Q: A small helix serine, ringed by antibody side chains, stands out at this site on a bacteriophage ArnR1-like winged helix-turn-helix domain-containing protein.

The target sequence is: MNTIDRKFQIKLLKEMLKVYPHEYVNYPTSSTPISRELLSNLEDLVSRGFIEIRTHEGDEGRIDAIMTNITEEGRKFLATLSD

The starting antibody Fv is: VH: QVQLQESGPGLVKPSETLSLTCTVSGGSISSGPAYWGWIRQPPGKGLEWIGSIVHTGRTFYNPSLKSRVTISVDTSKNQFSLKMNSMTAADTAVYYCARSGRRDEEDGKESYYPALDYWGQGTLVTVSS VL: QSALTQPPSVSGAPGQRVAISCTGSSAYIGADNYVHWYQQLPRTAPKLLIYGNSNRPSGVPDRFSGSQSGTSASLVITGLQPEDEADYFCQSSKILKAPKVFGTGTKVTVL

Predicted structure:
């Protein structure tokens, strides 16, 4: 599943803001694996300029950590949402 | 519909810098989130991704080429550009610009795929004396 | 050293079925990436043929189909036609990690 979900993206941006200016880290867990849905929504946020991103790959070349940082444009976007 | 067109010199001397521009029409570089990319193809050979840029200026490069490549964007002109330093005969190729970021809508939901859904016609760049 | 391997050529008579494989390691074909296919007619730019493993863009005939299993992907052309004679490239794209890795390419010849 690779659906772009704005509510999910806003939740992600808010979590990144809580740790700003430090990187927010996503680790896979047995209950929250890194999925195509997460990755597609993060890639959309990168393409909009709202986040910066880097990944770490494990021994098999699969992504095993995702580090994100919300940008000034991402913070401006959240500020427009009020409430 | 989005159209892309490469422009620049077809001949480059060894050790000089290639400079190409891609002009986008039928859509805006900043109107839909996308990755704007450069790909090359040596005559009779396969495709090699060079790098991509998003409208905010963030770049992504093929690690094997990164030391020689600069990609830039000018959203006011609706263009993005490639500079590649220290050209050699091995860099002779057709150079394409393309857009990555196909979006589909199904049942009111948007889906995203990192596919190259629009390509320019390509421009041959020859490196020779 | 291409990370994605395709047969150099395949051939078939008109009306026949041909299949093109695209094989790689789990680093390039697996659960965290997509395979896309491009058709390149002689002296033209590549055109998107299949995306996200199996989706067809509007205007691509349904005789073209794609699939992915394990570390392999496949493009199938049924009802082969003379205008299908072209080069075909697979491409792996890791989401978020923007290396666009292309397959070695396959020439399809219509006999």
């Amino acid at each position: 599943m690779n659906t772009i979900d704005r509510k999910f993206q806003i939740k992600l941006l808010k979590e990144m803001l809580k740790v700003y200016p430090h990187e927010y880290v996503n680790y896979p867990t047995s209950s929250t694996p890194i999925s195509r849905e997460l990755l597609s929504n993060l890639e959309d946020l990168v393409s909009r300029g709202f986040i910066e991103i880097r990944t770490h790959e494990g021994d098999e070349g699969r992504i095993d950590a995702i580090m994100t940082n919300i940008t000034e444009e991402g913070r401006k976007f959240l500020a427009t949402l009020s409430d | 519909q989005v159209q892309l067109q490469e422009s620049g010199p077809g001949l480059v001397k060894p050790s000089e810098t290639l400079s190409l521009t891609c002009t986008v029409s039928g859509g805006s570089i900043s109107s839909g989130p996308a990755y704007w990319g450069w790909i090359r193809q040596p005559p009779g050979k396969g495709l090699e991704w060079i790098g991509s840029i998003v409208h905010t200026g963030r770049t992504f490069y093929n690690p094997s080429l990164k030391s020689r490549v600069t990609i830039s964007v000018d959203t006011s002109k609706n263009q993005f550009s490639l500079k590649m330093n220290s050209m050699t005969a091995a860099d002779t190729a057709v150079y394409y610009c393309a857009r990555s970021g196909r979006r589909d809508e199904e049942d009111g939901k948007e889906s995203y795929y990192p596919a190259l859904d629009y390509w320019g016609q390509g421009t041959l760049v020859t490196v020779s004396s | 050293q291409s990370a994605l391997t395709q047969p150099p050529s395949v051939s078939g008579a008109p009306g026949q079925r041909v299949a093109i494989s695209c094989t790689g390691s789990s680093a390039y074909i697996g659960a965290d990436n997509y395979v896309h296919w491009y058709q390149q007619l002689p002296r033209t730019a590549p055109k998107l043929l299949i995306y996200g493993n199996s989706n067809r863009p509007s205007g691509v005939p349904d005789r073209f189909s794609g699939s992915q299993s394990g570390t392999s992907a496949s493009l199938v052309i049924t009802g082969l036609q003379p205008e299908d004679e072209a080069d075909y490239f697979c491409q792996s794209s890791k989401i978020l990690k923007a290396p666009k890795v292309f397959g070695t390419g396959t020439k399809v010849t219509v006999l």

How are candidates judged?

A: Structures and outcomes alike are computed, so each verdict reflects a predicted interface score and no measured affinity. Each candidate is compared with the baseline, the best design so far. Binder residues are marked VH or VL, and numbering runs sequentially along each chain.

Q: VH Ser111, in CDR-H3, only grazes target Asn2 and Thr3. What does Ser111 to Gln do?

A: Predicted binding is improved, and this becomes the baseline. The glutamine lies against target Thr3 and hydrogen-bonds to its side chain and backbone. A residue larger than serine probably makes fuller contact with the target's N-terminus.

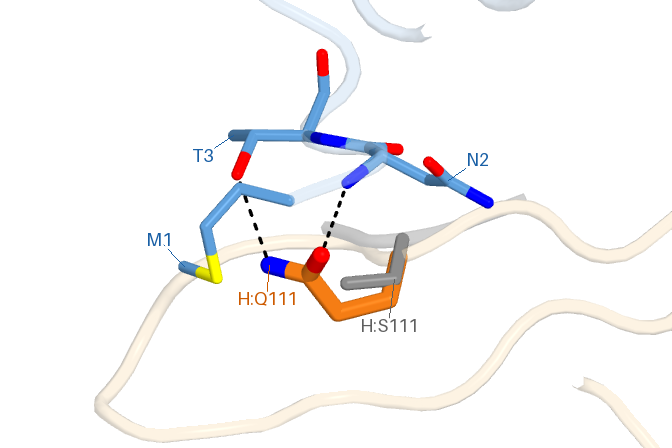
VH Ser111 to Gln beside target Met1, Asn2 and Thr3, with the old side chain gray, the new one orange and target residues blue. Dashes in these pictures mark polar contacts in a single prediction; the discussion ignores those that don't recur across predictions.

Q: VL Ala31, in CDR-L1, hydrogen-bonds through its backbone to target Arg36. What about Ala31 to Asp?

A: Predicted binding is unchanged, so alanine stays. Aspartate keeps the backbone bond and adds a salt bridge to target Arg62, which may only repay the cost of taking the charges out of water.

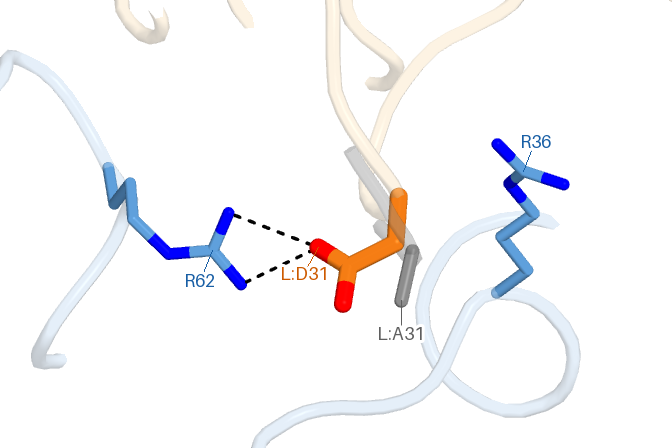
VL Ala31 to Asp, with target Arg36 and Arg62.

Q: VL Asp32 brushes target Ile34, Arg36 and Leu39, while VL Tyr34 hydrogen-bonds to target Asn2 and rests against it and Arg36. How do Asp32 to Gln and Tyr34 to Gln fare together?

A: The candidate is superior by the score, and both carry forward. VL Gln32 packs against target Leu39, Arg62 and Ile63 and hydrogen-bonds to the Ile63 backbone, while VL Gln34 keeps the bond to target Asn2. The longer, neutral residue at VL 32 may suit that partly nonpolar patch, but neither substitution can be credited separately.

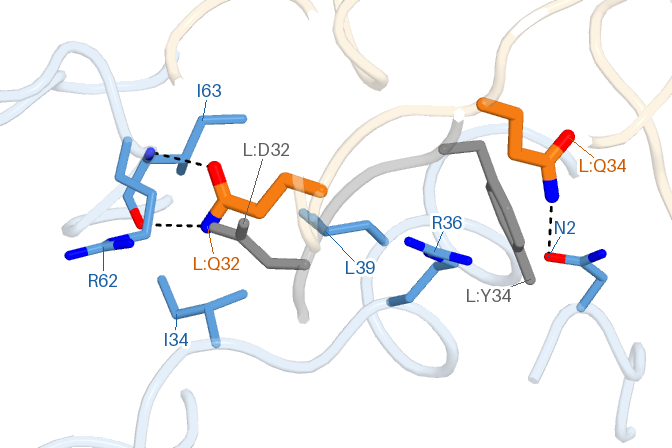
VL Asp32 to Gln and Tyr34 to Gln, with target Asn2, Arg36, Leu39, Arg62 and Ile63.

Q: VH His55 leans on target Arg48. VH Tyr112 covers target Ile4 and Glu43 and pairs backbones with Asn2. What follows from His55 to Met with Tyr112 to Lys?

A: Predicted binding is greatly reduced, and both are dropped. The binder can no longer be placed reliably, so its new contacts are unknown. Losing the aromatic ring is a plausible cause, though the methionine may contribute.

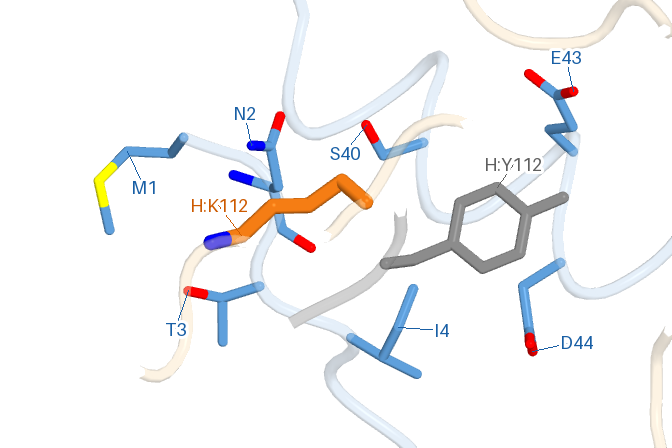
VH Tyr112 to Lys, laid onto the earlier design's pose, with target Asn2, Ile4, Ser40 and Glu43.

Q: VH Gly101, in CDR-H3, has no lasting contact with the target. What happens with Gly101 to Gln?

A: This is far inferior by the score, so glycine stays. Glutamine finds no consistent partner either, and the contacts don't explain the drop. The loop may need glycine's small size or backbone freedom.

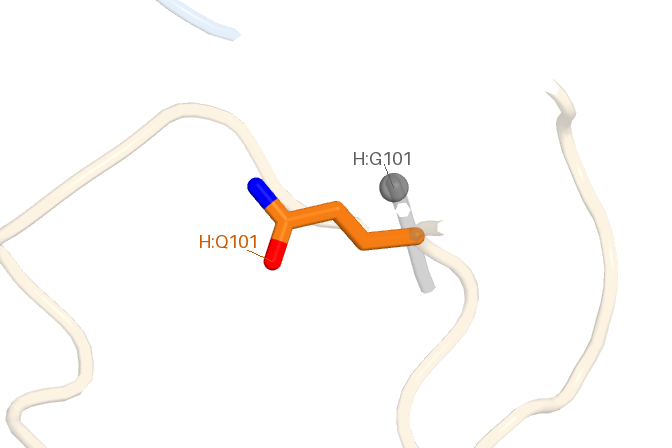
VH Gly101 to Gln, with no target residue close enough to draw.

Q: VH Val54, in CDR-H2, sits against target Ser47. And Val54 to Ile?

A: Predicted binding is improved, and isoleucine joins the baseline. It meets the same serine, while VH Tyr112 gains a backbone hydrogen bond to target Asn2. The extra carbon probably gives a snugger fit against the helix.

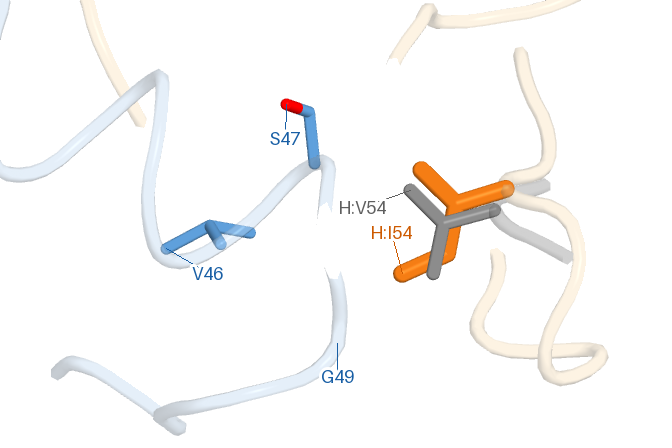
VH Val54 to Ile, with target Val46, Ser47 and Gly49.

Q: With VH Ile54 now against target Ser47, what does Ile54 to Ser do?

A: Predicted binding is sharply reduced, so isoleucine remains. The new serine makes no stable target contact. VH Tyr35 also loses its hydrogen bond to the target Glu43 backbone and its contact with Val46, and VH His55 leaves target Arg48. Nonpolar bulk here seems to support the neighbouring contacts.

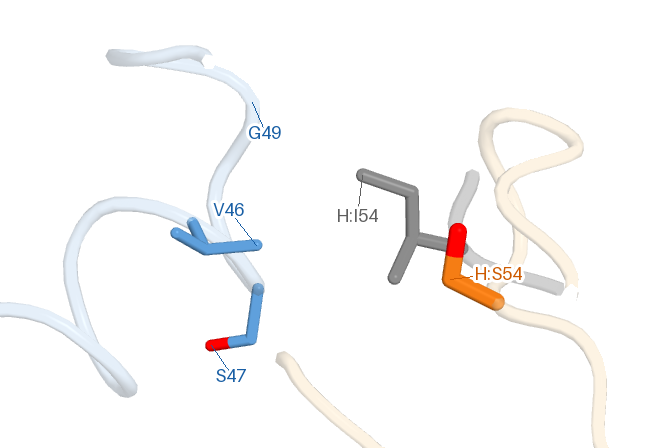
VH Ile54 to Ser, with target Val46, Ser47 and Gly49.

Q: VH Ala34, in CDR-H1, just reaches target Ser47, and VH Gly101 has no regular target partner. What about Ala34 to Leu with Gly101 to Gln?

A: The pair is inferior by the score and is set aside. Both new residues only skim target Ser47, VH Arg103 loses its hydrogen bond to that serine, and VH Tyr35 comes off target Val46. Given its result alone, the glutamine is the likelier cause.

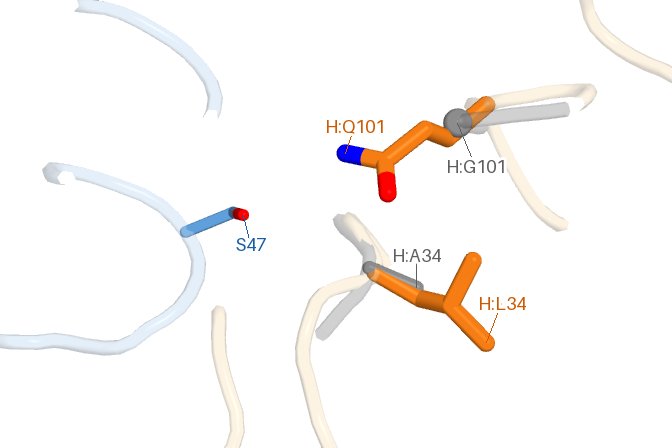
VH Ala34 to Leu and Gly101 to Gln, with target Ser47.

Q: VH Gln111 touches and hydrogen-bonds to target Thr3. How does Gln111 to Thr compare?

A: It is level by the score, and glutamine stays. Threonine packs against target Met1 and Asn2 instead, which may make up for the lost hydrogen bonds.

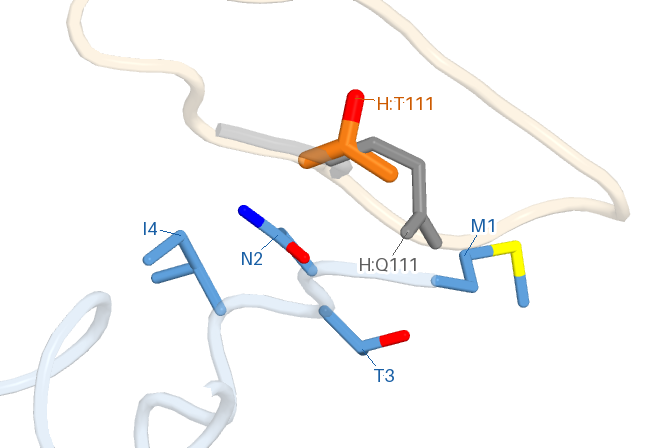
VH Gln111 to Thr, with target Met1, Asn2, Thr3 and Ile4.

Q: VH Tyr35 lies across target Glu43, Val46 and Ser47, hydrogen-bonding to the backbones of Glu43 and Ser47. VH Gly101 still has no settled contact. What of Tyr35 to Ile with Gly101 to Gln?

A: Predicted binding is reduced, and neither is kept. Isoleucine retains only the packing against target Ser47, the glutamine finds no partner, and VH Tyr112 loses hydrogen bonds to target Asn2 and Glu43. Since the glutamine is costly alone, the tyrosine's share is unclear.

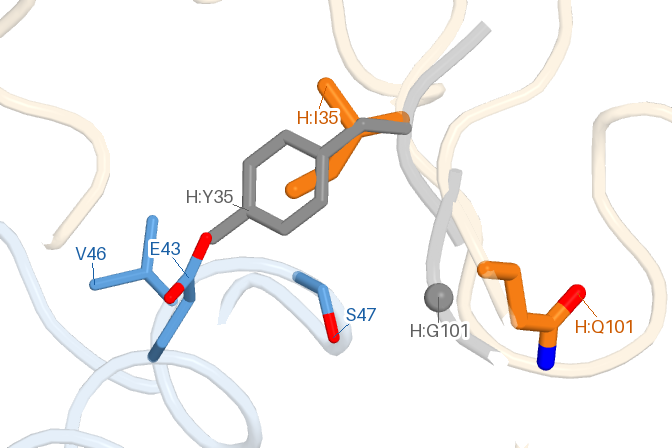
VH Tyr35 to Ile and Gly101 to Gln, with target Glu43, Val46 and Ser47.

Q: And VH Ala34 to Leu alone, where alanine grazes target Ser47?

A: Predicted binding is unchanged, and the baseline stands. Leucine also hardly meets that serine. Its tolerance here supports the glutamine as the liability in their earlier pairing.

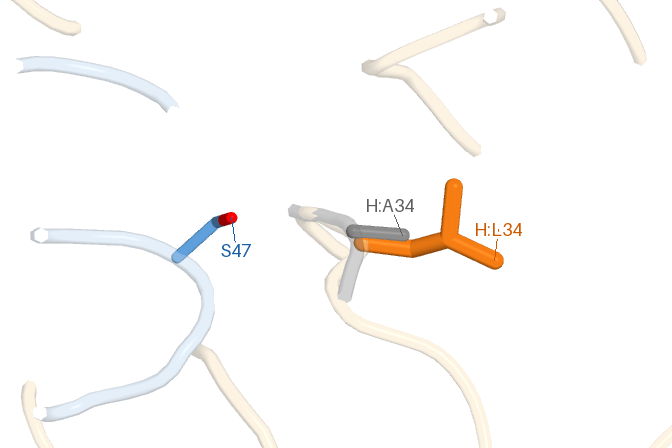
VH Ala34 to Leu, with target Ser47.

Q: Returning to VH Gln111 and its bonds to target Thr3, what does Gln111 to Ile give?

A: The score is about the same, so glutamine is retained. Like threonine, isoleucine rests on target Met1 and Asn2. Packing against the N-terminus apparently serves as well as hydrogen bonding to it.

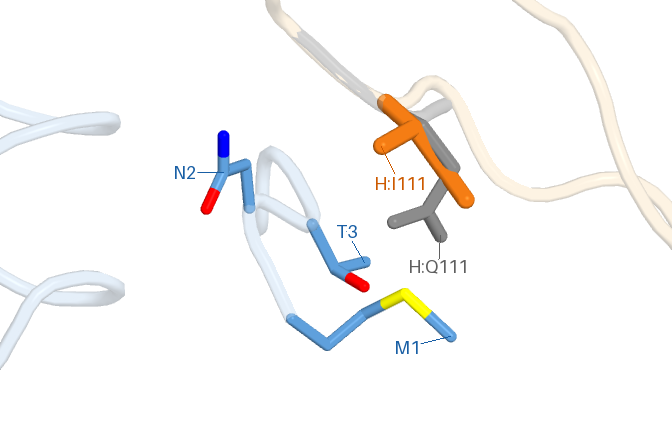
VH Gln111 to Ile, with target Met1, Asn2 and Thr3.

Q: In the baseline, VL Gln34 hydrogen-bonds to target Asn2 and contacts Arg36. What about Gln34 to Ser?

A: Predicted binding is unchanged, and serine is not adopted. It scarcely reaches either target residue, suggesting that these contacts add little.

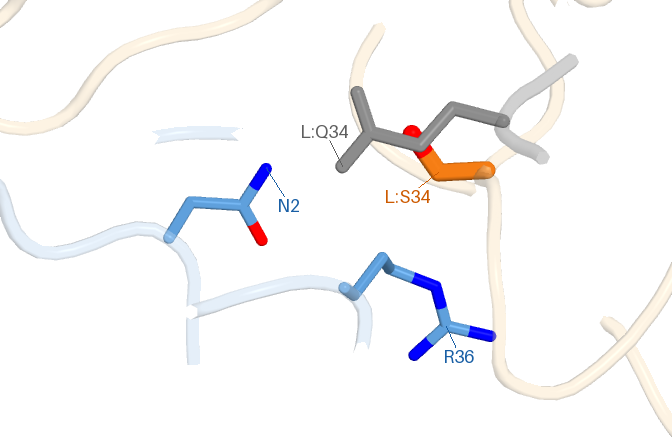
VL Gln34 to Ser, with target Asn2 and Arg36.

Q: VH Tyr35 spans target Glu43, Val46 and Ser47, and VH Gln111 holds target Thr3. How do Tyr35 to Ile and Gln111 to Ser fare?

A: Together they are inferior by the score, so the baseline holds. Isoleucine touches only target Ser47 and serine only target Asn2, with the hydrogen bonds at both positions gone. Losing the tyrosine may matter, but the serine also reverses an earlier gain.

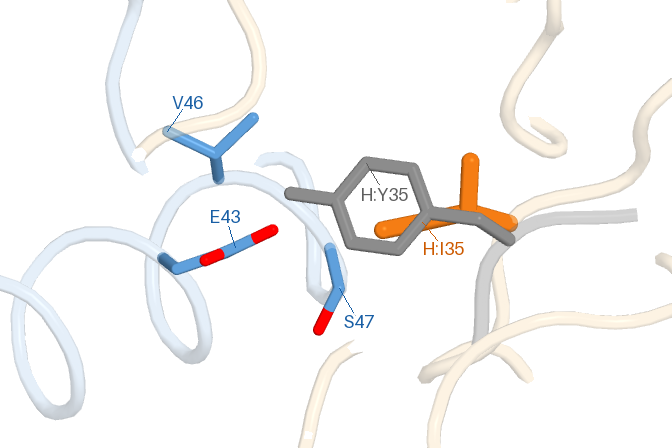
VH Tyr35 to Ile, with target Glu43, Val46 and Ser47.

Q: VH Arg58, in CDR-H2, now only skirts the target strand at Ile51, Glu52 and Ile53. What does Arg58 to Lys do?

A: It leaves predicted binding unchanged, and arginine stays. Lysine keeps the charge but makes no persistent contact. There is probably little to lose at this edge.

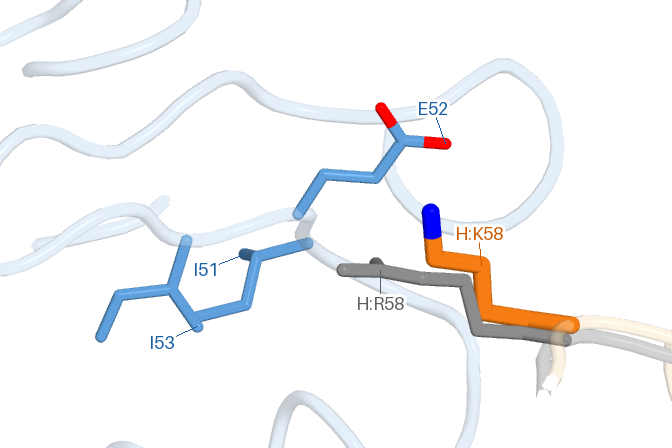
VH Arg58 to Lys, with target Ile51, Glu52 and Ile53.

Q: VL Leu96, in CDR-L3, nestles against target Glu43, Val46 and Ile53. And Leu96 to Ser?

A: The candidate is comparable by the score, and leucine is kept. Serine gives up the packing but hydrogen-bonds through its backbone to target Glu43. Other contacts shift, with VL Gln32 and Lys94 gaining backbone bonds to target Arg36, which may offset the loss.

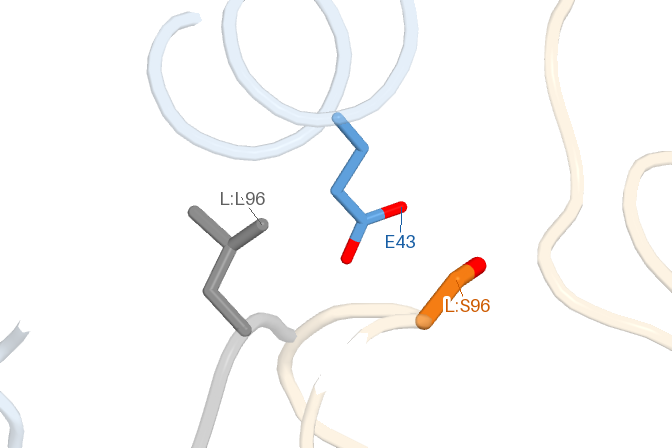
VL Leu96 to Ser beside target Glu43, with the old binder laid onto the new pose.

Q: Which design is best overall?

A: It combines VH Val54 to Ile and Ser111 to Gln with VL Asp32 to Gln and Tyr34 to Gln. Predicted binding is greatly improved over the start, and the interface is confidently modelled.

Its sequence is: VH: QVQLQESGPGLVKPSETLSLTCTVSGGSISSGPAYWGWIRQPPGKGLEWIGSIIHTGRTFYNPSLKSRVTISVDTSKNQFSLKMNSMTAADTAVYYCARSGRRDEEDGKEQYYPALDYWGQGTLVTVSS VL: QSALTQPPSVSGAPGQRVAISCTGSSAYIGAQNQVHWYQQLPRTAPKLLIYGNSNRPSGVPDRFSGSQSGTSASLVITGLQPEDEADYFCQSSKILKAPKVFGTGTKVTVL

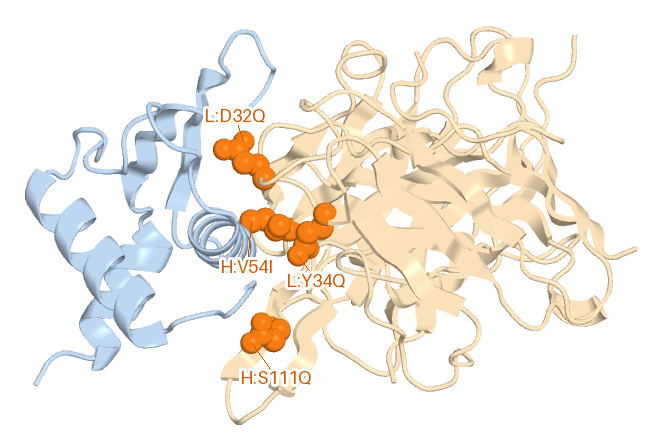
The whole final complex, with the target pale blue, the binder pale orange and side chains that differ from the start as orange spheres.

Q: What does this target want from a binder?

A: The predictions favor close cover of the target helix from Glu43 to Arg48. At VH 54, against target Ser47, that means nonpolar bulk, with isoleucine ahead of valine and far ahead of serine. VH Tyr35 and Tyr112 supply aromatic packing and hydrogen bonds, though neither is tested alone, and VH Arg103 pairs with target Asp44.

At the target's N-terminus, glutamine is favored over serine at VH 111, and threonine or isoleucine does about as well as glutamine. The two VL glutamines are favored as a pair, with VL Gln32 reaching target Leu39, Arg62 and Ile63. VH 34 and 58 and VL 31, 34 and 96 each tolerate a different residue.

The predictions argue against glutamine in place of VH Gly101, serine at VH 54, and VH Met55 combined with Lys112. An added salt bridge to target Arg62 brings no predicted gain.